# Shaping a minibinder against hydroxypyruvate isomerase

The starting design is a 92-residue minibinder that lies against a mostly loop-built surface of a bacterial hydroxypyruvate isomerase.

Target: MSRTAPLSVNVELLFREAGDDLGERIRAAADHGIGTVEIWSHSDKDLDGIRKALDATGSSLRTLLVEGRLTLADARTREEFLGHVRAAAEAAVRLGCTRIVTGSGVGLPYMKRAVQHSVVVDALKAGAEIAAAHGVTILLENLNTRVDHPGTLFDTTAECLAAVRAVGSPGLALLYDVYHSLQMGEAPERELAGSVEYVSHVQIADLPDRTEPGTGTVDWAAQLRTLRSLGYDGPIGLEYQPTTDSRTSLRAIEAIAAAL

Starting design: MSRRSKEERLAEMIEDHKEAVEGFLKSVEEESKKIRELVSAGELKKAKKWFENFEFVTAHSIKFFLEDLADIDELFAELLGGEPSGLVDPYL

Modelled complex:
């Protein structure tokens, strides 16, 4: 019994053909048939224009980022981090978005890893309280240090899940990014076994170049079936660099999602 | 905090600062080598990503080291009944 896996699209990367205005990109995505979108930063955007486009198309915003590059592993940065969480949560509420995304921050080479993990968990706990007070959840994202994010402290899914469990709050969950996980040599069936209840969003892109599904080495039908069998039934977020026009780049993954 | 506890904390802060600087210098050696290897291999986009992390860690570690020294200066002033020296500017 097959069901269509819902897709979301990152309009920072997709539908750029509609111009620089994210509202126009949201309209283009909706015209293509995708009513769930993602953005990155909020502070440099026309939030009223985005909200108008979401309302006009009946679309939803799935995620936006907690801004700022920080070393959360040093408690002296915590007040700044919490300010960034508050700003992201306020932008999210304004846009009807319930998910704000962060990584663990940059690691400090001169501190023991376990000490840094503890300090980051404390920061995430405080951040989760702020987010929950706004009706928003922080999504901690697994990031890869091999290609895209050198120096990121938590570069395994296991470390991210350990932090989510240690905080134990509805204000903190996992964004599982399959692209980053595979770049670290992980496998979803091993990393998410017994933990799928913590996964609030999933993102994908093909390996090795972070391009659309179908251009690289990954069997996306198998990957999506694995996520489904583990119990993930939320949207699949498309965060890739298209090698063609956006609509053409979506064909392969749309066919796979429809066949599940 | 007692005077003895403040003296113990001062000694601890000085030792922690020394260890942090030593660990940082090891990291500089390792990261600069990695960046040079990437440049030599012609992987300039990857080298730039590693350099950006190296730059970030270096800038923030220097700021943290200056904050450590300012905190040590403050604790000396508390123990000796005076003002901090003010020799360190943590806003470098």
């Amino acid at each position: 019994m097959s069901r269509t896996a819902p897709l979301s699209v990152n309009v920072e990367l997709l539908f750029r053909e509609a111009g620089d205005d994210l509202g126009e990109r949201i309209r283009a995505a909706a015209d293509h048939g995708i009513g769930t979108v993602e953005i990155w930063s909020h502070s440099d955007k026309d939030l009223d224009g985005i909200r108008k486009a979401l309302d006009a198309t009946g679309s939803s915003l799935r995620t936006l980022l907690v801004e700022g590059r920080l070393t959360l592993a040093d408690a002296r940065t915590r007040e700044e981090f919490l300010g960034h969480v508050r700003a992201a949560a306020e932008a999210a509420v304004r846009l009807g978005c319930t998910r704000i995304v962060t990584g663990s921050g940059v690691g400090l080479p001169y501190m023991k890893r376990a000490v840094q993990h503890s300090v980051v968990v404390d920061a995430l706990k405080a951040g989760a309280e702020i987010a929950a007070a706004h009706g928003v959840t922080i999504l901690l994202e697994n990031l890869n240090t091999r290609v895209d994010h050198p120096g990121t402290l938590f570069d395994t899914t296991a470390e991210c899940l350990a932090a989510v469990r240690a905080v134990g709050s509805p204000g903190l969950a996992l964004l599982y990014d399959v692209y980053h996980s595979l770049q670290m040599g992980e496998a979803p069936e091993r990393e998410l076994a017994g933990s799928v209840e913590y996964v609030s969003h999933v993102q994908i892109a093909d390996l090795p170049d972070r391009t659309e599904p179908g251009t690289g080495t990954v069997d996306w039908a198998a990957q999506l079936r694995t996520l489904r069998s583990l119990g993930y039934d939320g949207p699949i977020g498309l965060e890739y660099q298209p090698t063609t026009d956006s609509r053409t780049s979506l064909r392969a993954i749309e066919a796979i999602a429809a066949a599940l | 905090m007692s005077r003895r506890s403040k003296e113990e904390r001062l000694a601890e802060m000085i030792e922690d600062h020394k260890e942090a600087v030593e660990g940082f210098l090891k990291s500089v050696e390792e990261e600069s080598k990695k960046i040079r290897e990437l440049v030599s291999a012609g992987e300039l986009k990857k080298a730039k990503k590693w350099f950006e992390n190296f730059e970030f860690v270096t800038a923030h570690s220097i700021k943290f080291f200056l904050e450590d020294l300012a905190d040590i200066d403050e604790l000396f002033a508390e123990l000796l009944g005076g003002e901090p020296s003010g020799l360190v500017d943590p806003y470098l």

The binder's second helix makes most of the contacts, running from the target's R146–P150 loop, past its R69 and V106–Y110, to its helical R76 and T77. The first helix rests A20 and S27 on target Y110 and P109, respectively.

All structures and binding changes here are computational predictions, not observations. Each design is made from, and compared with, the parent sequence, meaning the best so far. Mutations are always in the binder, on its second helix unless noted.

## 1. W50H and F56M

W50 packs against target R146, V147 and P150, and F56 against target R69, L70 and V106. Weaker or stronger: the binder with W50H and F56M?

Much weaker, by prediction, with no dependable placement on the target. Losing two large aromatic rings probably removes too much packing surface, though their shares cannot be separated.

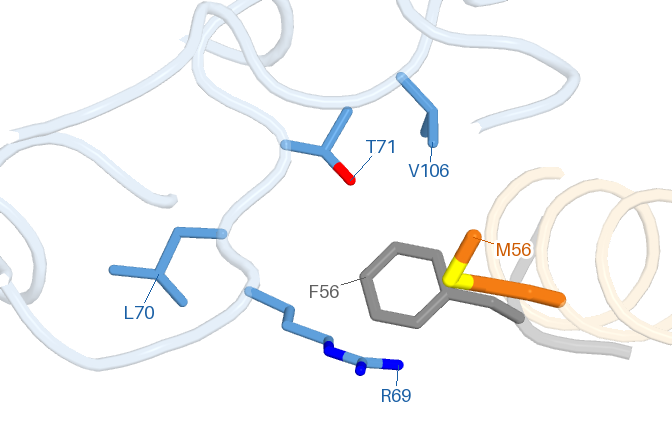
F56M beside target R69, L70, T71 and V106, with the old side chain gray, the new one orange and target residues blue. Dashes in these pictures mark polar contacts in a single prediction; a bond that most other predictions lack is treated as absent in the text.

## 2. F24K and F64L

F24, on the first helix, only grazes target Y110, while F64 lies against target D74, R76, T77 and L108. Do F24K and F64L leave affinity intact?

No, predicted affinity drops, and the binding geometry becomes uncertain. Leucine may fit poorly where a flat ring sat, and lysine at 24 could disturb the binder's own packing.

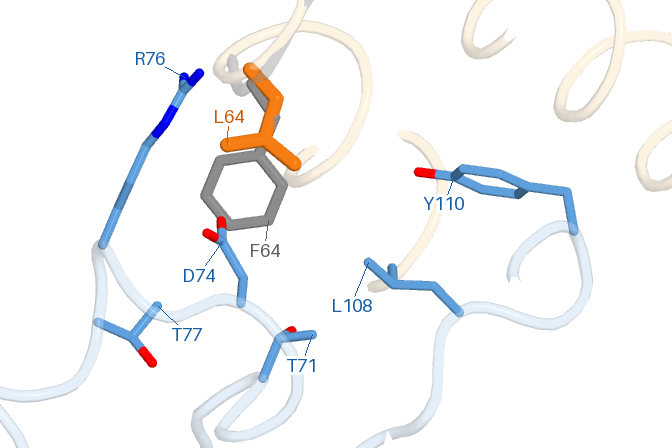
F64L near target D74, R76, T77 and L108.

## 3. S61L and D68E

S61 sits against target Y110, and D68 forms a salt bridge with target R76. Do S61L and D68E make a better or a worse binder?

A worse one, the model predicts, and it cannot settle on an arrangement. Glutamate keeps the charge, so leucine crowding the target's Y110 is the likelier cause, though it is not tested alone.

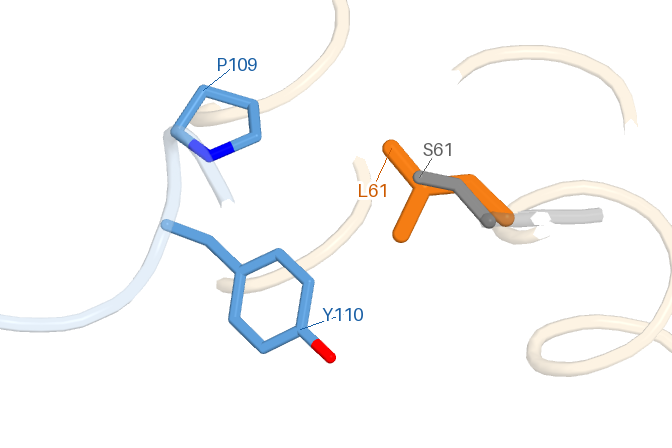
S61L beside target P109 and Y110.

## 4. F56Y and D68N

F56 contacts target R69, L70 and V106, and D68 pairs with target R76. How would F56Y and D68N change the interaction?

Predicted binding stays about the same, and the parent sequence is kept. Y56 still packs on target R69 and V106 and hydrogen-bonds to target T71, while N68 makes no lasting contact. Either the salt bridge matters little or new contacts offset its loss.

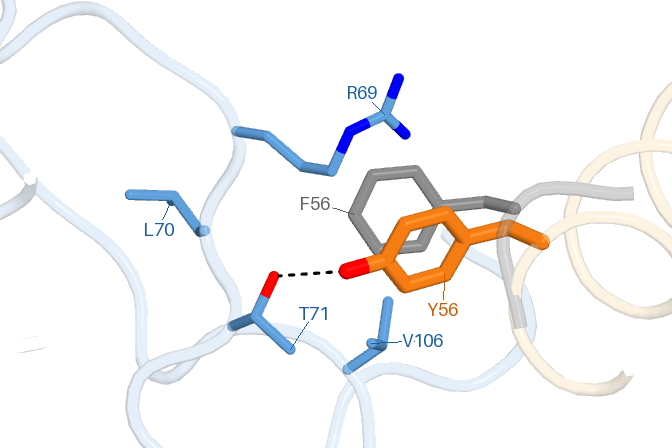
F56Y among target R69, L70, T71 and V106.

## 5. K49V and F56I

K49 hydrogen-bonds to the backbone of target V147, forms a salt bridge with target D148 and leans on target P150. F56 covers target R69, L70 and V106. True or false: the K49V, F56I variant would outperform the parent sequence?

False: it is predicted to underperform, and its position is unreliable. Valine cannot make lysine's polar bonds, and both replacements branch close to the backbone, which may suit a helix poorly.

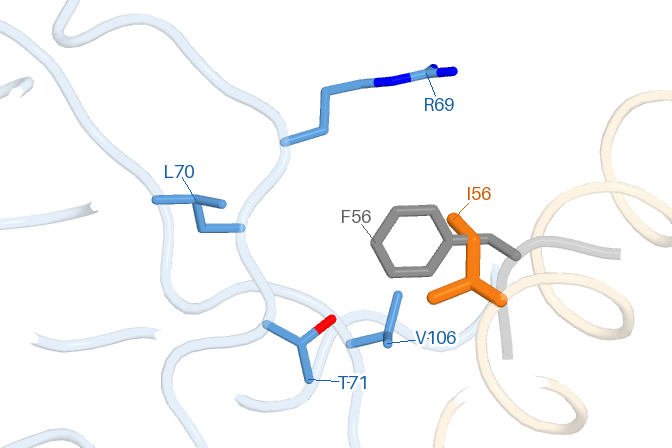
F56I with target R69, L70, T71 and V106.

## 6. S27I and N53F

S27, on the first helix, touches target P109. N53 hydrogen-bonds to target R69 and packs against target P150. After S27I and N53F, does the binder hold the target more or less avidly?

Far less avidly, the prediction suggests, with no convincing docked structure. Both mutations put greasy bulk in place of a small polar side chain, which may hold the helices off the target's loops.

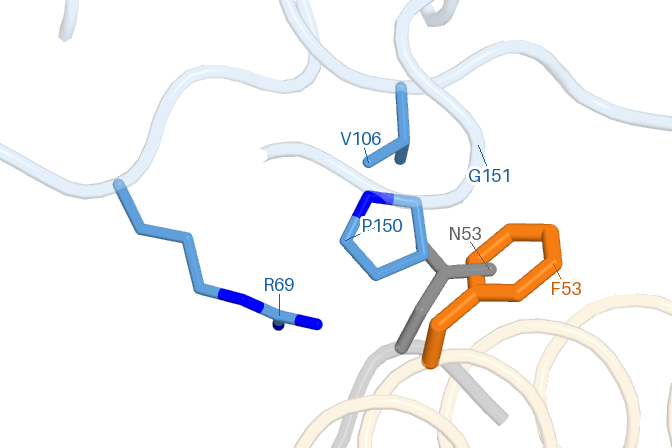
N53F near target R69, V106, P150 and G151.

## 7. N53I and F56Q

N53 and F56 both meet target R69, with N53 also on target P150 and F56 on target L70 and V106. Weaker or stronger: the binder with N53I and F56Q?

Much weaker in the model, which leaves its placement in doubt. Isoleucine cannot supply asparagine's hydrogen bond, and glutamine offers little nonpolar surface, so each position plausibly gets unsuitable chemistry.

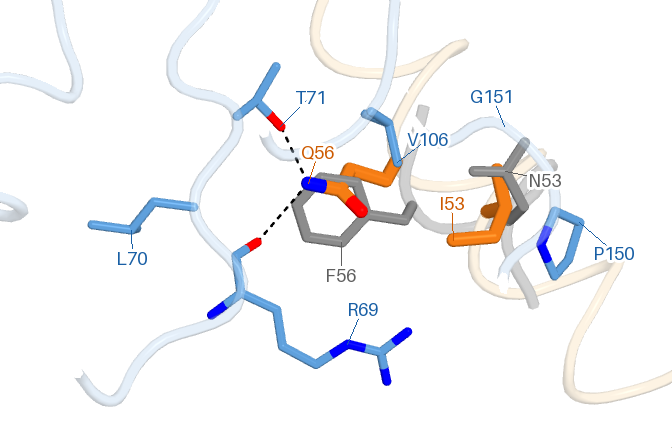
F56Q and N53I facing target R69, L70, V106 and P150.

## 8. F56N and F64V

F56 rests on the target's R69, L70 and V106, and F64 on its D74, R76, T77 and L108. Does affinity survive F56N and F64V?

No, computed affinity falls sharply, and no trustworthy complex emerges. Both replacements are much smaller than phenylalanine and probably leave gaps along the helix.

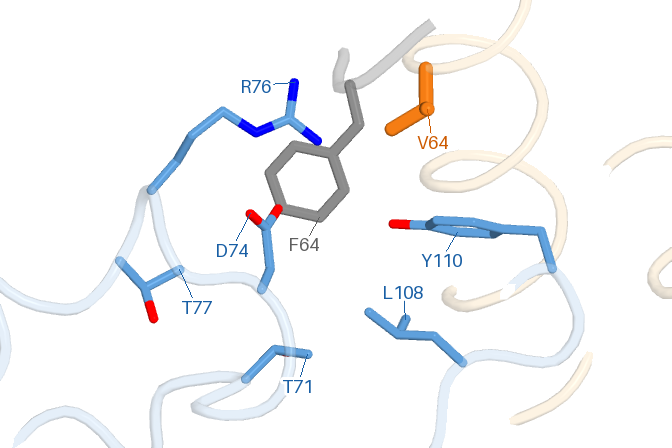
F64V opposite target D74, R76, T77 and L108.

## 9. F65M and D68Y

F65 packs against target Y110, and D68 is salt-bridged to target R76. Is the binder better or worse with F65M and D68Y?

Neither; it is predicted to stay comparable, so the parent sequence stands. M65 and Y68 make no consistent target contact, suggesting that the old contacts are dispensable. Other shifts may compensate, as binder K46 bonds to the backbone of target R146 and binder H60 reaches target L108.

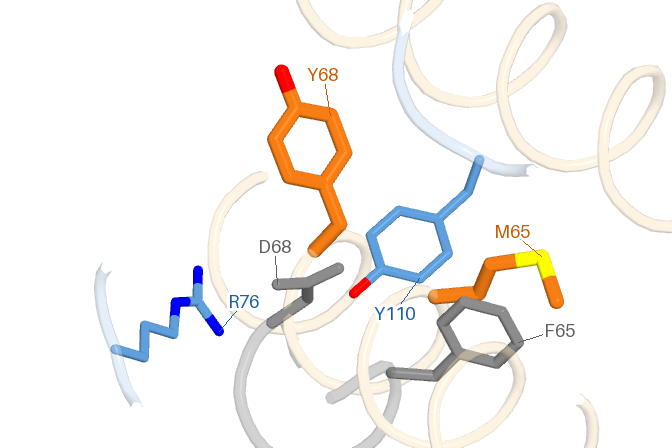
D68Y and F65M with target R76 and Y110.

## 10. F56L and E67K

F56 lies on target R69, L70 and V106, while E67 packs against target R76 and forms a salt bridge with it. What would F56L and E67K do to the interaction?

Little, by prediction, and neither is carried forward. L56 keeps target R69 and V106, so an aromatic ring seems optional here. K67 lets go of target R76, suggesting that this salt bridge is not essential either.

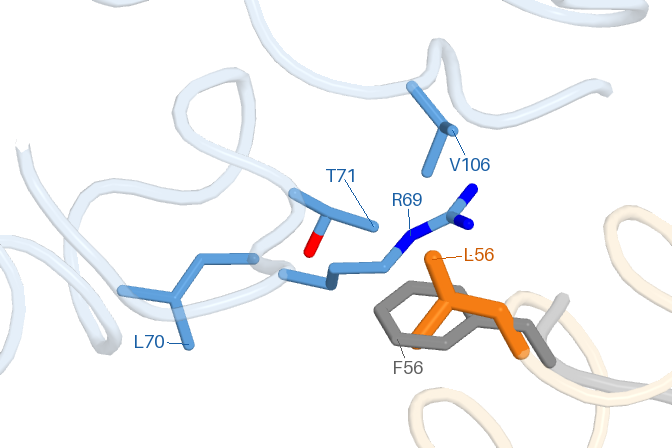
F56L next to target R69, L70, T71 and V106.

## 11. F64L and F65M

F64 contacts target D74, R76, T77 and L108, and its neighbor F65 contacts target Y110. True or false: the F64L, F65M variant would beat the parent sequence?

False: modelled binding is weaker, and the docking is uncertain. F65M is tolerated in design 9, whereas F64L also appears in the weaker design 2, so suspicion falls on leucine at 64.

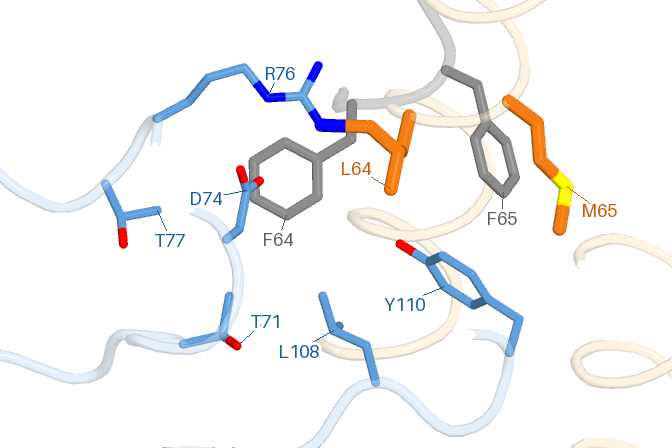
F64L and F65M near target D74, R76, T77, L108 and Y110.

## 12. K49R and F64H

K49 engages the V147 backbone, D148 and P150 of the target, and F64 its D74, R76, T77 and L108. After K49R and F64H, is binding more or less avid?

More avid, the model indicates, and this becomes the parent sequence. R49 keeps the backbone hydrogen bond and packs on target D148 and P150, without the salt bridge. H64 hydrogen-bonds to target R76 and packs on target Y110, and binder K46 gains a bond to the backbone of target R146.

Unlike leucine or valine, histidine is both flat and polar, which may suit this partly charged patch. Still, either mutation could account for the gain.

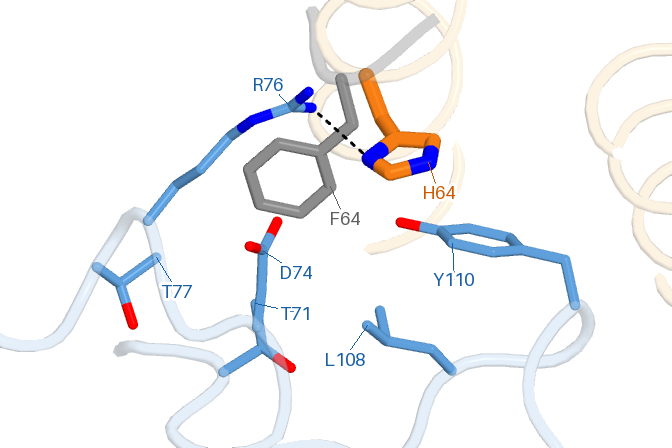
F64H among target D74, R76, L108 and Y110.

## 13. K46L and E67H

In the new parent sequence, K46 hydrogen-bonds to the backbone of target R146, and E67 packs and pairs with target R76. Weaker or stronger: the binder with K46L and E67H?

Stronger, by prediction, and both mutations are kept. L46 packs on target V147, which binder W50 releases. H67 stays against target R76, and binder H60 picks up target Y110. Both binder positions 67 and 68 lose their salt bridges, so better packing may outweigh those charge pairs.

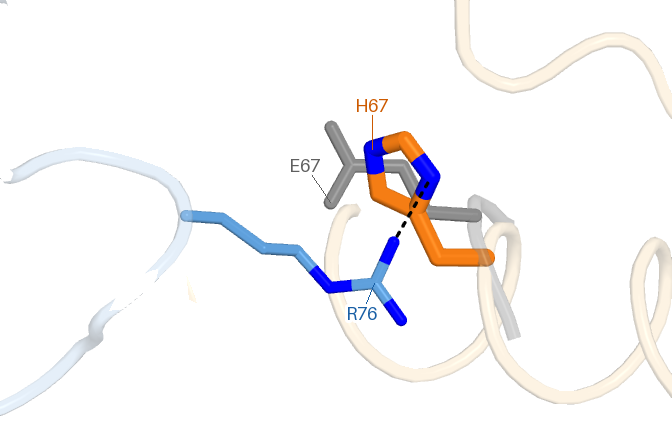
E67H beside target R76.

## 14. R4K and D89K

R4, on the first helix, and D89, in a loop near the binder's end, make no persistent contact with the target. Do R4K and D89K leave affinity as it is?

No, predicted affinity rises, and this design becomes the parent sequence. Neither lysine holds on to the target, so the contacts do not explain the gain.

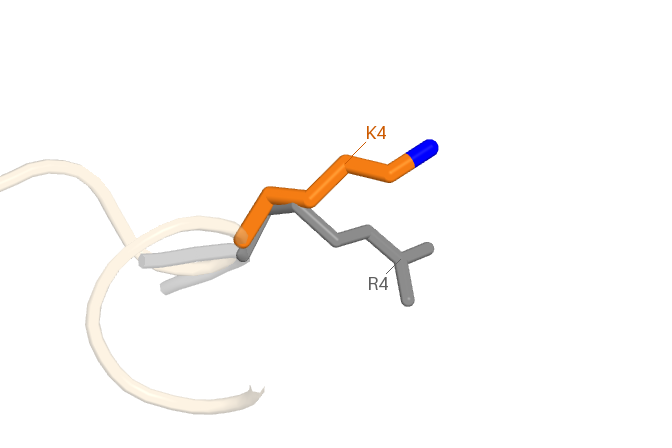
R4K, with no target residue close enough to be drawn.

## 15. A20G and N53Y

A20, on the first helix, packs against target Y110, and N53 now packs only on target P150. Do A20G and N53Y give a better or a worse binder?

A worse one, according to the model, so both are dropped. G20 merely brushes target P109 and Y110. Y53 spreads over target V106, P150 and G151, but binder V57 loses target V106. Glycine may loosen the helix, and tyrosine may crowd a spot where phenylalanine and isoleucine also accompany losses.

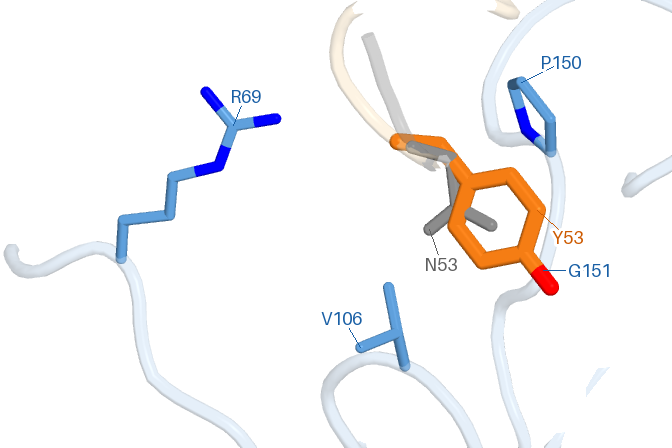
N53Y against target R69, V106, P150 and G151.

## What does this target want from a binder?

The best overall is design 14, carrying R4K, K46L, K49R, F64H, E67H and D89K. It is predicted to bind far better than the start, with a confidently modelled interface.

Final design: MSRKSKEERLAEMIEDHKEAVEGFLKSVEEESKKIRELVSAGELKLAKRWFENFEFVTAHSIKHFLHDLADIDELFAELLGGEPSGLVKPYL

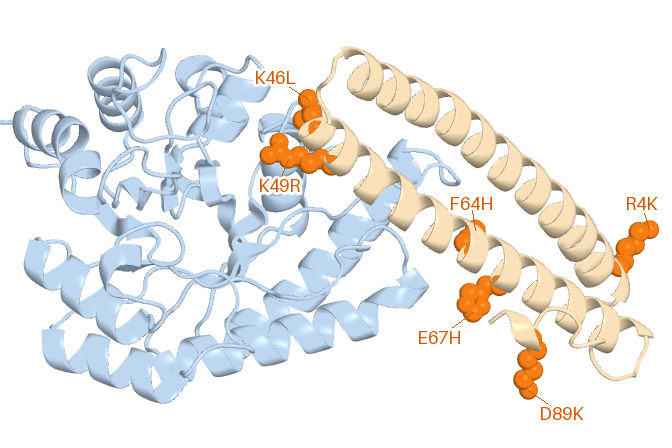
The whole final complex, with the target pale blue, the binder pale orange and side chains that differ from the start as orange spheres.

Because the mutations come in pairs, preferences at single positions are inferences. At the target's R146–P150 loop, the predictions favor nonpolar L46, a long hydrogen-bond donor such as R49, broad W50 and compact N53. Over target R69 and V106, they favor phenylalanine, tyrosine or leucine at binder position 56. Target P109 and Y110 are cradled by the binder's small A20, S27, V57 and S61.

Toward target R76, the predictions favor flat, polar side chains. Binder H64 hydrogen-bonds to it and H67 packs on it, while binder H60 bonds to target D74. Binder D71 forms a salt bridge with target R76, but those from positions 67 and 68 appear dispensable.

The predictions argue against leucine or valine at binder position 64, polar amides at 56, and shrinking 49 or 50. They also disfavor added bulk at 27, 53 or 61, and glycine at 20.